# Side chains at a nanobody–deaminase interface

The target is a CMP/dCMP-type deaminase domain-containing protein.

Target sequence: MITVLSDAAWGARENAHLHGKTAVGAAALSAQGNMYSGCNVEHRFRAHDVHAEVNALTSMTAAGDGPAVAIVIAAARERFTPCGSCLDWIFELGGPDCLVSFQGQPGGPVETLRADELMPHYPC

Starting nanobody, numbered sequentially rather than by an antibody scheme: EVQLVESGGGLVQPGGSLRLSCAASGFTFSTSIMSWVRQAPGKGLEWIGRIFPEDFVIYNPSLKSLVTISRDNSKNTLYLQMNSLRAEDTATYYCARYDIYRGEFDYWGQGTTVTVSS

Nothing here rests on measurement: every structure and every effect on binding is a prediction.

## CDR2 and CDR3 over the target's hydrophobic residues

The first mutant, I100→F in the binder's CDR3, is expected to be a much weaker binder than the starting design. I100 rests against target V4 and M35, whereas the phenylalanine version cannot be placed reliably on the target. A rigid aromatic ring may not fit where a compact, branched side chain does. The starting design remains the running best.

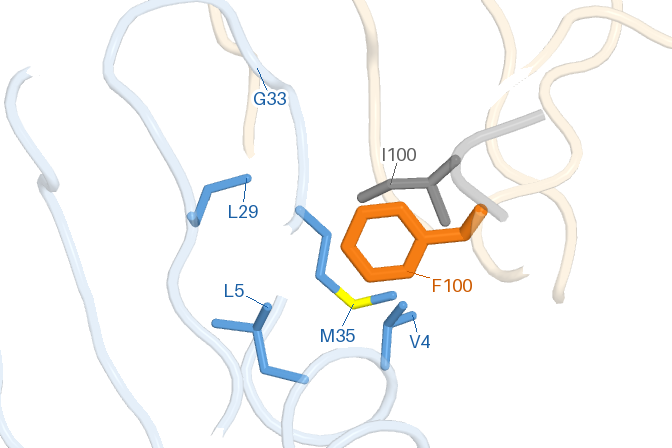
I100→F near target V4, L29 and M35, with the old side chain in gray, the new one in orange and target residues in blue. The close-ups each come from a single predicted structure, whose polar contacts are dashed; the description keeps to bonds found in a majority of the models.

With I58→Y in CDR2, predicted affinity is far lower. The isoleucine makes nonpolar contact with target L29 and A31, and the mutant has no well-defined binding mode. Tyrosine adds both bulk and a hydroxyl group, either of which could be unwelcome on this small hydrophobic patch.

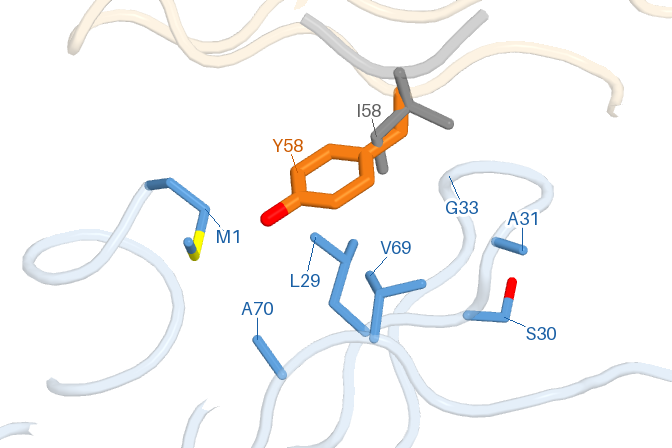
I58→Y beside target L29, S30, A31 and V69.

The double mutant F56→M/I100→Y underperforms in silico by a wide margin. In the running best, F56 lies against target M1 and I100 against target V4 and M35; with both replaced, the complex becomes uncertain. The effects cannot be separated, though the first mutant suggests that a ring at position 100 could be enough to account for the loss.

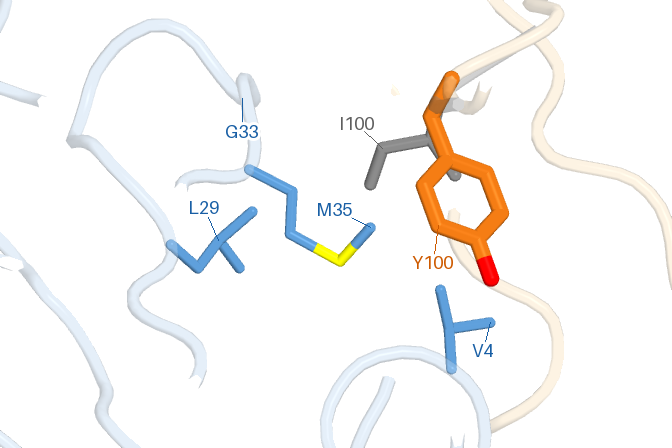
I100→Y laid onto the earlier design's pose, with target V4, L29, G33 and M35.

R50→N/F52→M, both in CDR2, is predicted to bind much more weakly. Binder R50 lies across target G33 and hydrogen-bonds to target N34 and to the backbone of Q32 and G33, while binder F52 covers target M1 and L29. No dependable arrangement emerges for the mutant. Asparagine lacks arginine's reach and methionine lacks a flat aromatic face, so either substitution could be responsible.

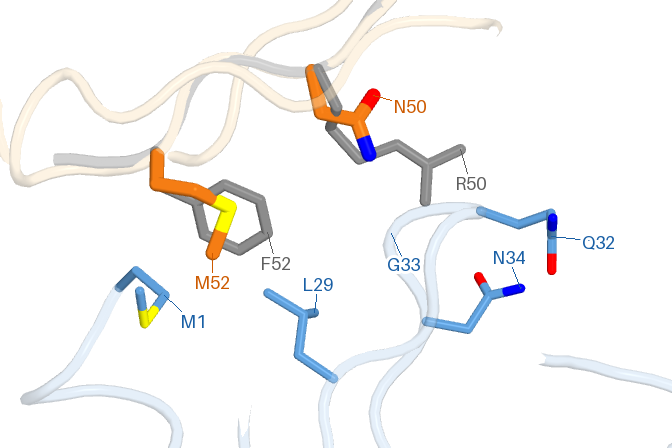
R50→N/F52→M superimposed on the earlier pose, near target M1, L29 and Q32 to N34.

I100→N is expected to reduce affinity sharply. The contacts of I100 with target V4 and M35 give way to a model too uncertain to read. Asparagine is close to isoleucine in size but polar, which suggests that this position needs hydrophobic character as well as a suitable shape.

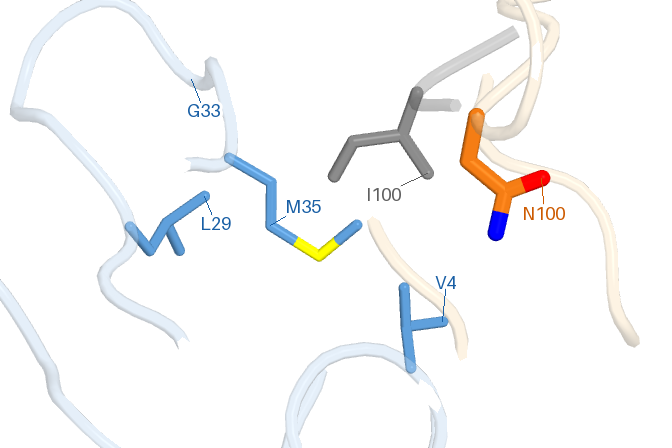
I100→N laid onto the earlier pose, among target V4, L29, G33 and M35.

## The target's segment from L29 to N34

R50→T is expected to make a far weaker binder. Without the arginine that bonds to target Q32, G33 and N34, the nanobody finds no convincing position. This mutant isolates position 50, and the likely lesson is that a short polar side chain cannot stand in for a long one tipped with several hydrogen-bond donors.

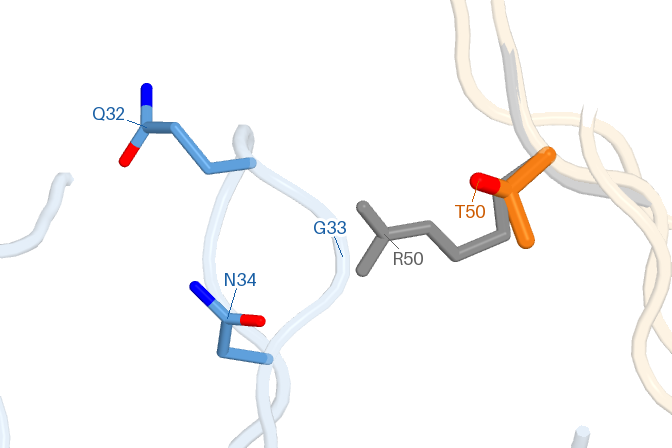
R50→T overlaid on the earlier pose, facing target Q32, G33 and N34.

Predicted affinity is much lower for I58→N/Y59→F in CDR2. Beforehand, I58 meets target L29 and A31, while Y59 only grazes A31; afterwards, the binder's placement is unreliable. Losing the nonpolar side chain at position 58 is a plausible cause, but a contribution from position 59 cannot be excluded.

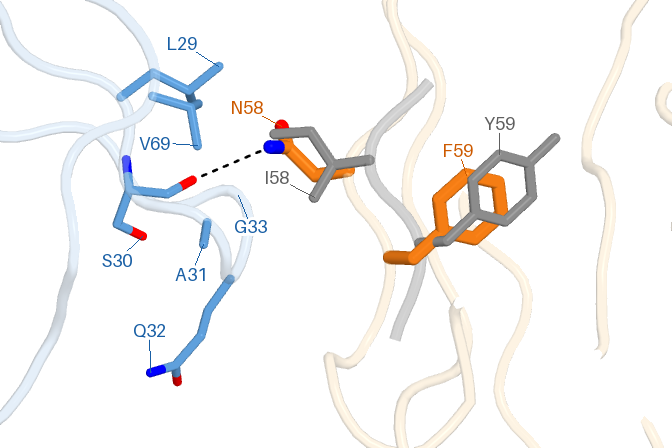
I58→N/Y59→F alongside target L29 to G33 and V69.

In CDR3, Y98→L underperforms heavily in silico. Y98 forms a hydrogen bond with target N34, and the leucine mutant yields no trustworthy complex. Leucine is shorter and has no polar group, so it presumably can neither reach that partner nor bond to it.

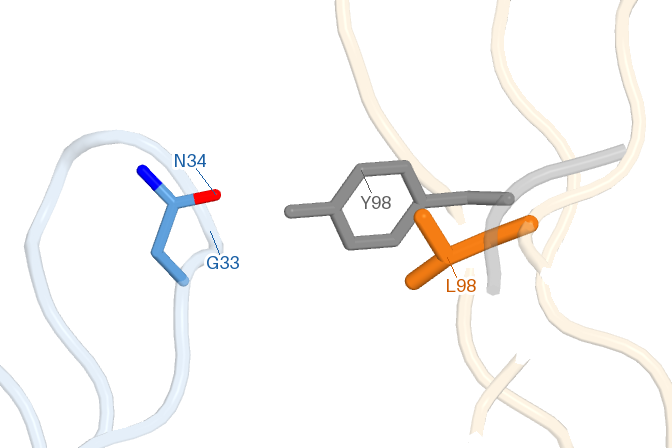
Y98→L placed on the earlier pose, next to target G33 and N34.

F56→G/Y98→F is predicted to bind far more weakly, leaving the starting design as the running best. Glycine removes the ring that meets target M1, and phenylalanine removes the hydroxyl available to target N34. The mutant's binding mode is unresolved. The result fits a role for that hydroxyl, although the change at position 56 prevents a clean test.

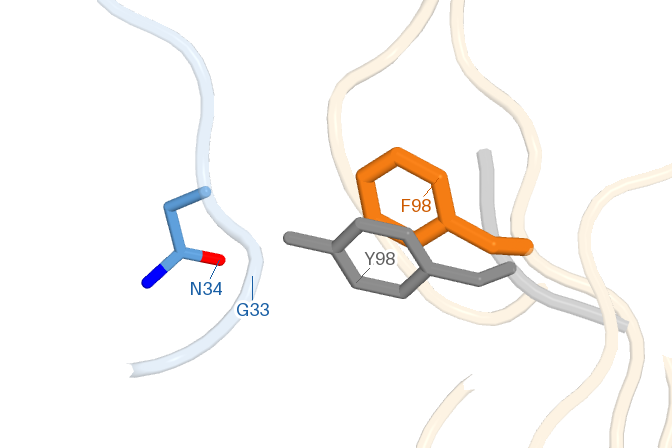
Y98→F laid onto the earlier pose, with target G33 and N34.

## The target's backbone at M1 and M35, and the base of CDR3

E54→D/G103→N is predicted to bind more tightly and becomes the running best. In CDR2, E54 only brushes target M1, whereas the shorter D54 hydrogen-bonds to its backbone. In CDR3, G103 has no persistent contact, whereas N103 sits against target N34 and hydrogen-bonds to the backbone of M35. Elsewhere, binder I33 gains contact with target V4, and binder I58 loses target A31. The new bonds plausibly help fix both loops in place, but neither substitution can take the credit alone.

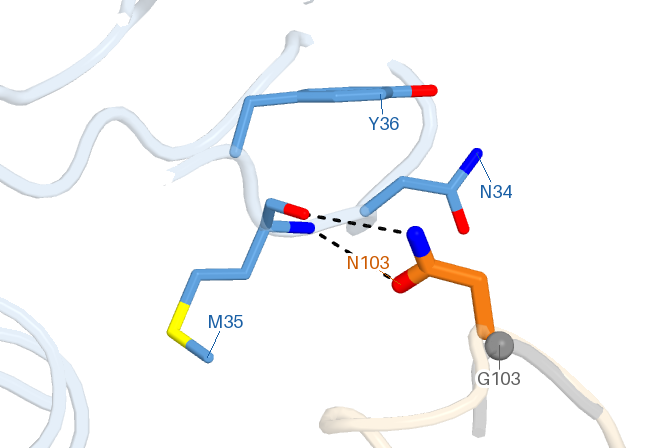
G103→N beside target N34, M35 and Y36.

Adding F105→Y in CDR3 is expected to enhance affinity, and the substitution is carried forward. Neither the phenylalanine nor the tyrosine makes lasting contact with the target, so the contacts do not explain the gain.

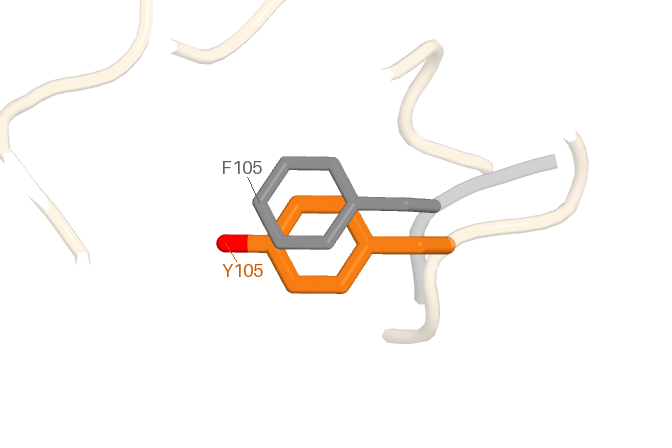
F105→Y, with no target residue close enough to be drawn.

## CDR3 against target N34 and M35

Y98→L, now made in the running best with D54, N103 and Y105, gives much lower predicted affinity. The hydrogen bond to target N34 disappears, and L98 makes only glancing contact with target G33. A similar loss in both backgrounds suggests that the added interactions cannot replace the tyrosine's contribution.

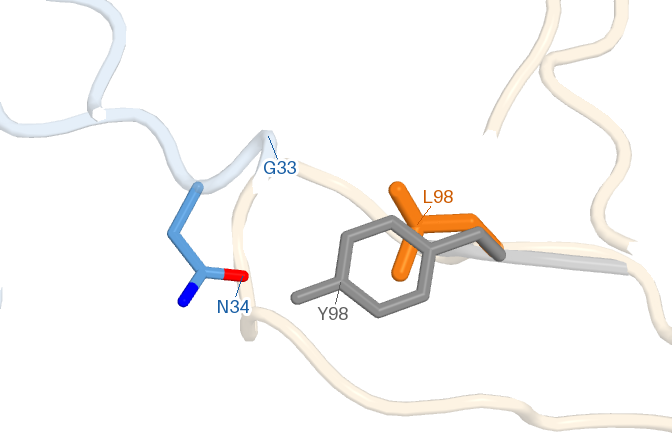
Y98→L near target G33 and N34.

The I100→W/Y101→R mutant is expected to be a much weaker binder. In this background I100 contacts target M35, and tryptophan keeps that contact while also reaching target A8. However, Y101 lies against both A8 and M35, and arginine holds on to neither. Contact with target V4 also passes from binder I33 to binder P53. The cost could come from crowding at position 100, from trading a ring for a charge at 101, or from both.

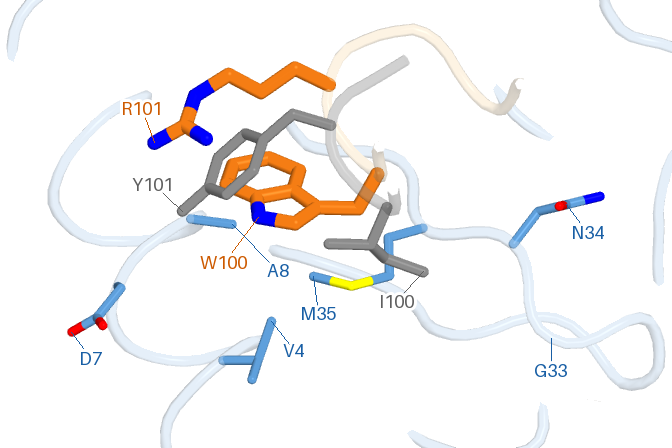
I100→W/Y101→R with target V4, D7, A8, N34 and M35.

On its own in this background, I100→F is expected to reduce affinity greatly. Isoleucine leans on target M35, while the phenylalanine mutant again lacks a credible docking arrangement. The apparent intolerance of a ring therefore persists after the changes elsewhere in CDR3.

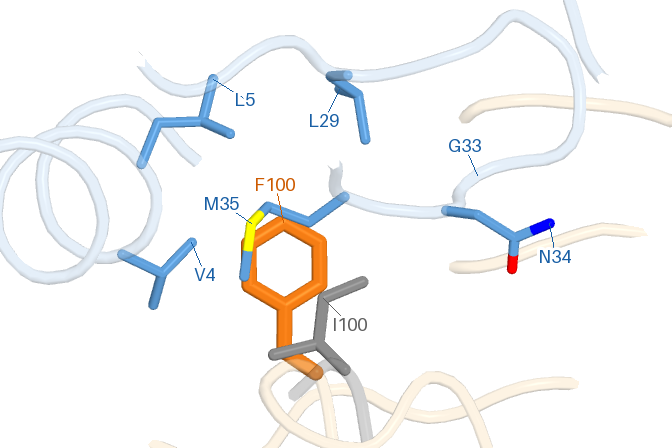
I100→F among target V4, L29, N34 and M35.

N103→L falls well short of the running best, with far lower predicted affinity. Leucine still touches target N34 and adds Y36, but the hydrogen bond to the backbone of target M35 is gone. Because the two side chains are similar in size, the comparison points to asparagine's amide as the useful feature. A backbone polar group tends to be costly to cover unless it is offered a partner.

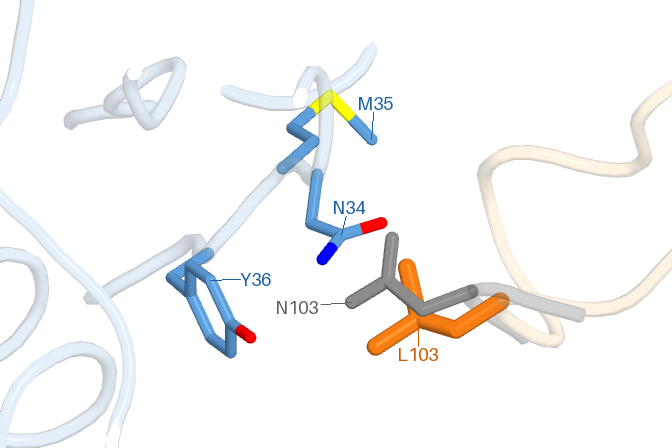
N103→L next to target N34, M35 and Y36.

## Around the target's N-terminal helix

I33→V in the binder's CDR1 outperforms the running best in silico and replaces it. I33 contacts target V4; the smaller valine has no steady contact, and binder P53 meets V4 instead. Trimming a single carbon may let the neighbouring loop settle against the helix, in which case the benefit is indirect.

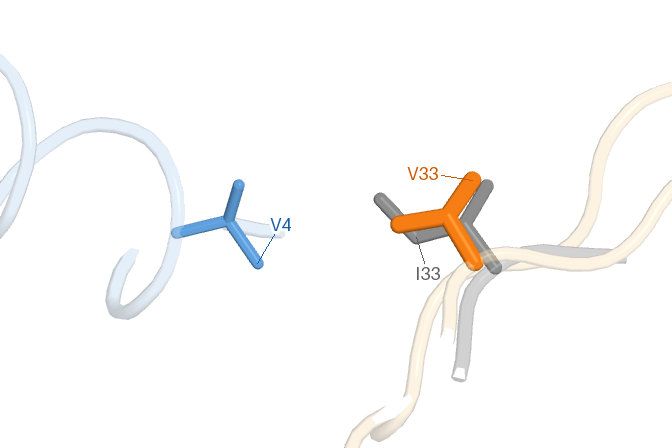
Binder I33→V near target V4.

With I100→Y, the nanobody is predicted to bind much more weakly. I100 now touches target V4, N34 and M35, and tyrosine retains V4 and M35 but loses N34. Here tyrosine is tested without a second substitution. Taken with the phenylalanine, asparagine and tryptophan mutants, it suggests that the site prefers a compact aliphatic shape, even when a ring can reach the same hydrophobic partners.

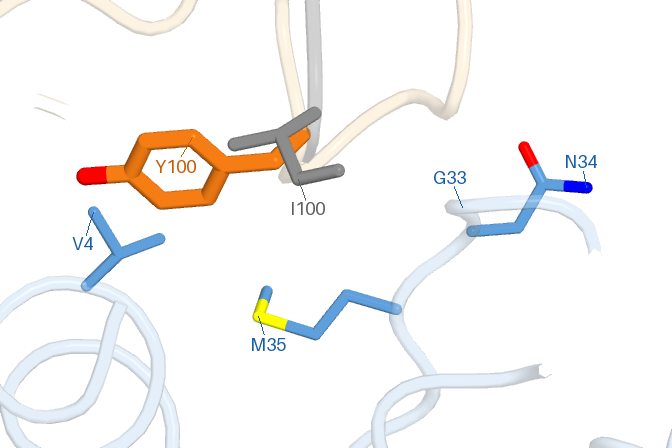
I100→Y beside target V4, G33, N34 and M35.

D54→Y in CDR2 strongly underperforms in silico and is not kept. The hydrogen bond to the backbone of target M1 is lost, and tyrosine merely skims target T3. Binder F52 also loses contact with target V4, while binder R50 regains a hydrogen bond to target N34, which evidently does not compensate. As neither glutamate nor tyrosine makes the bond to M1, aspartate's short reach probably suits this spot.

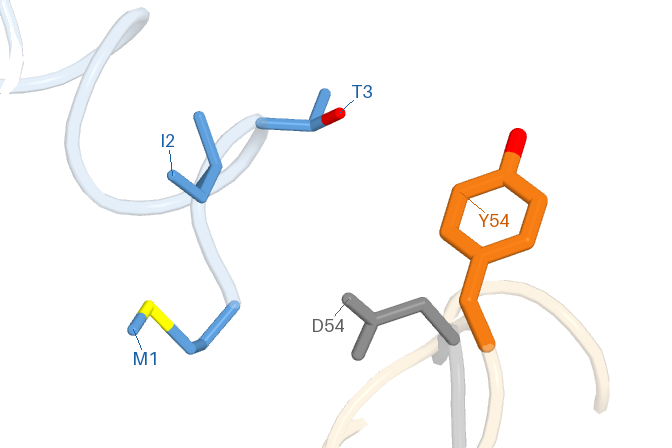
D54→Y by target M1, I2 and T3.

## The interface as a whole

The best design overall carries I33→V/E54→D/G103→N/F105→Y. It is expected to be a much stronger binder than the starting design, and its interface is modelled with confidence.

Final sequence: EVQLVESGGGLVQPGGSLRLSCAASGFTFSTSVMSWVRQAPGKGLEWIGRIFPDDFVIYNPSLKSLVTISRDNSKNTLYLQMNSLRAEDTATYYCARYDIYRNEYDYWGQGTTVTVSS

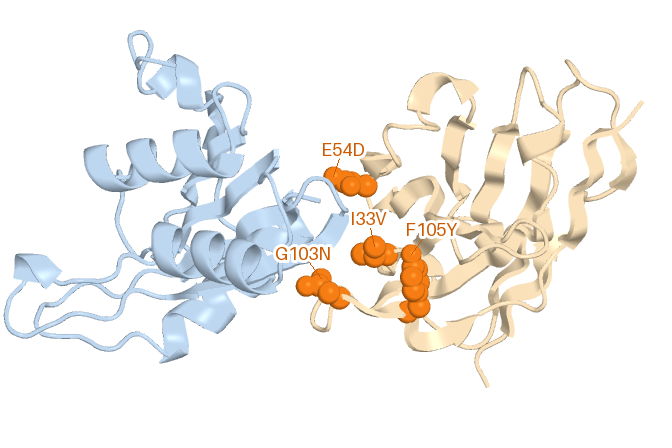
The whole final complex, with the target in pale blue, the binder in pale orange and the side chains that differ from the start as orange spheres.

The predictions favor a binder that covers the target's nonpolar M1, V4, A8, L29 and M35 with closely fitting side chains. In CDR2, F52 spans target M1, V4 and L29, supported by P53 on V4, F56 on M1 and I58 on L29 and G33. In CDR3, I100 meets target V4, N34 and M35, and Y101 meets A8 and M35. The case for a compact hydrophobic residue is strongest at position 100, followed by 58. The rings at 52, 56 and 101 are changed only in double mutants, so their individual importance is less certain, and framework W47, which rests on target Q32, is untested.

The predictions also favor polar side chains of suitable length: a long arginine at 50 for the backbone of target Q32 and G33, a short aspartate at 54 for the backbone of target M1, a tyrosine at 98 for target N34, and an asparagine at 103 for the backbone of target M35. Valine at binder position 33 and tyrosine at 105 are preferred without making steady contact. The changes to avoid are aromatic or polar replacements for the isoleucines at 58 and 100, and substitutions that give up the hydrogen bonds from 50, 54, 98 or 103, even in exchange for more nonpolar contact.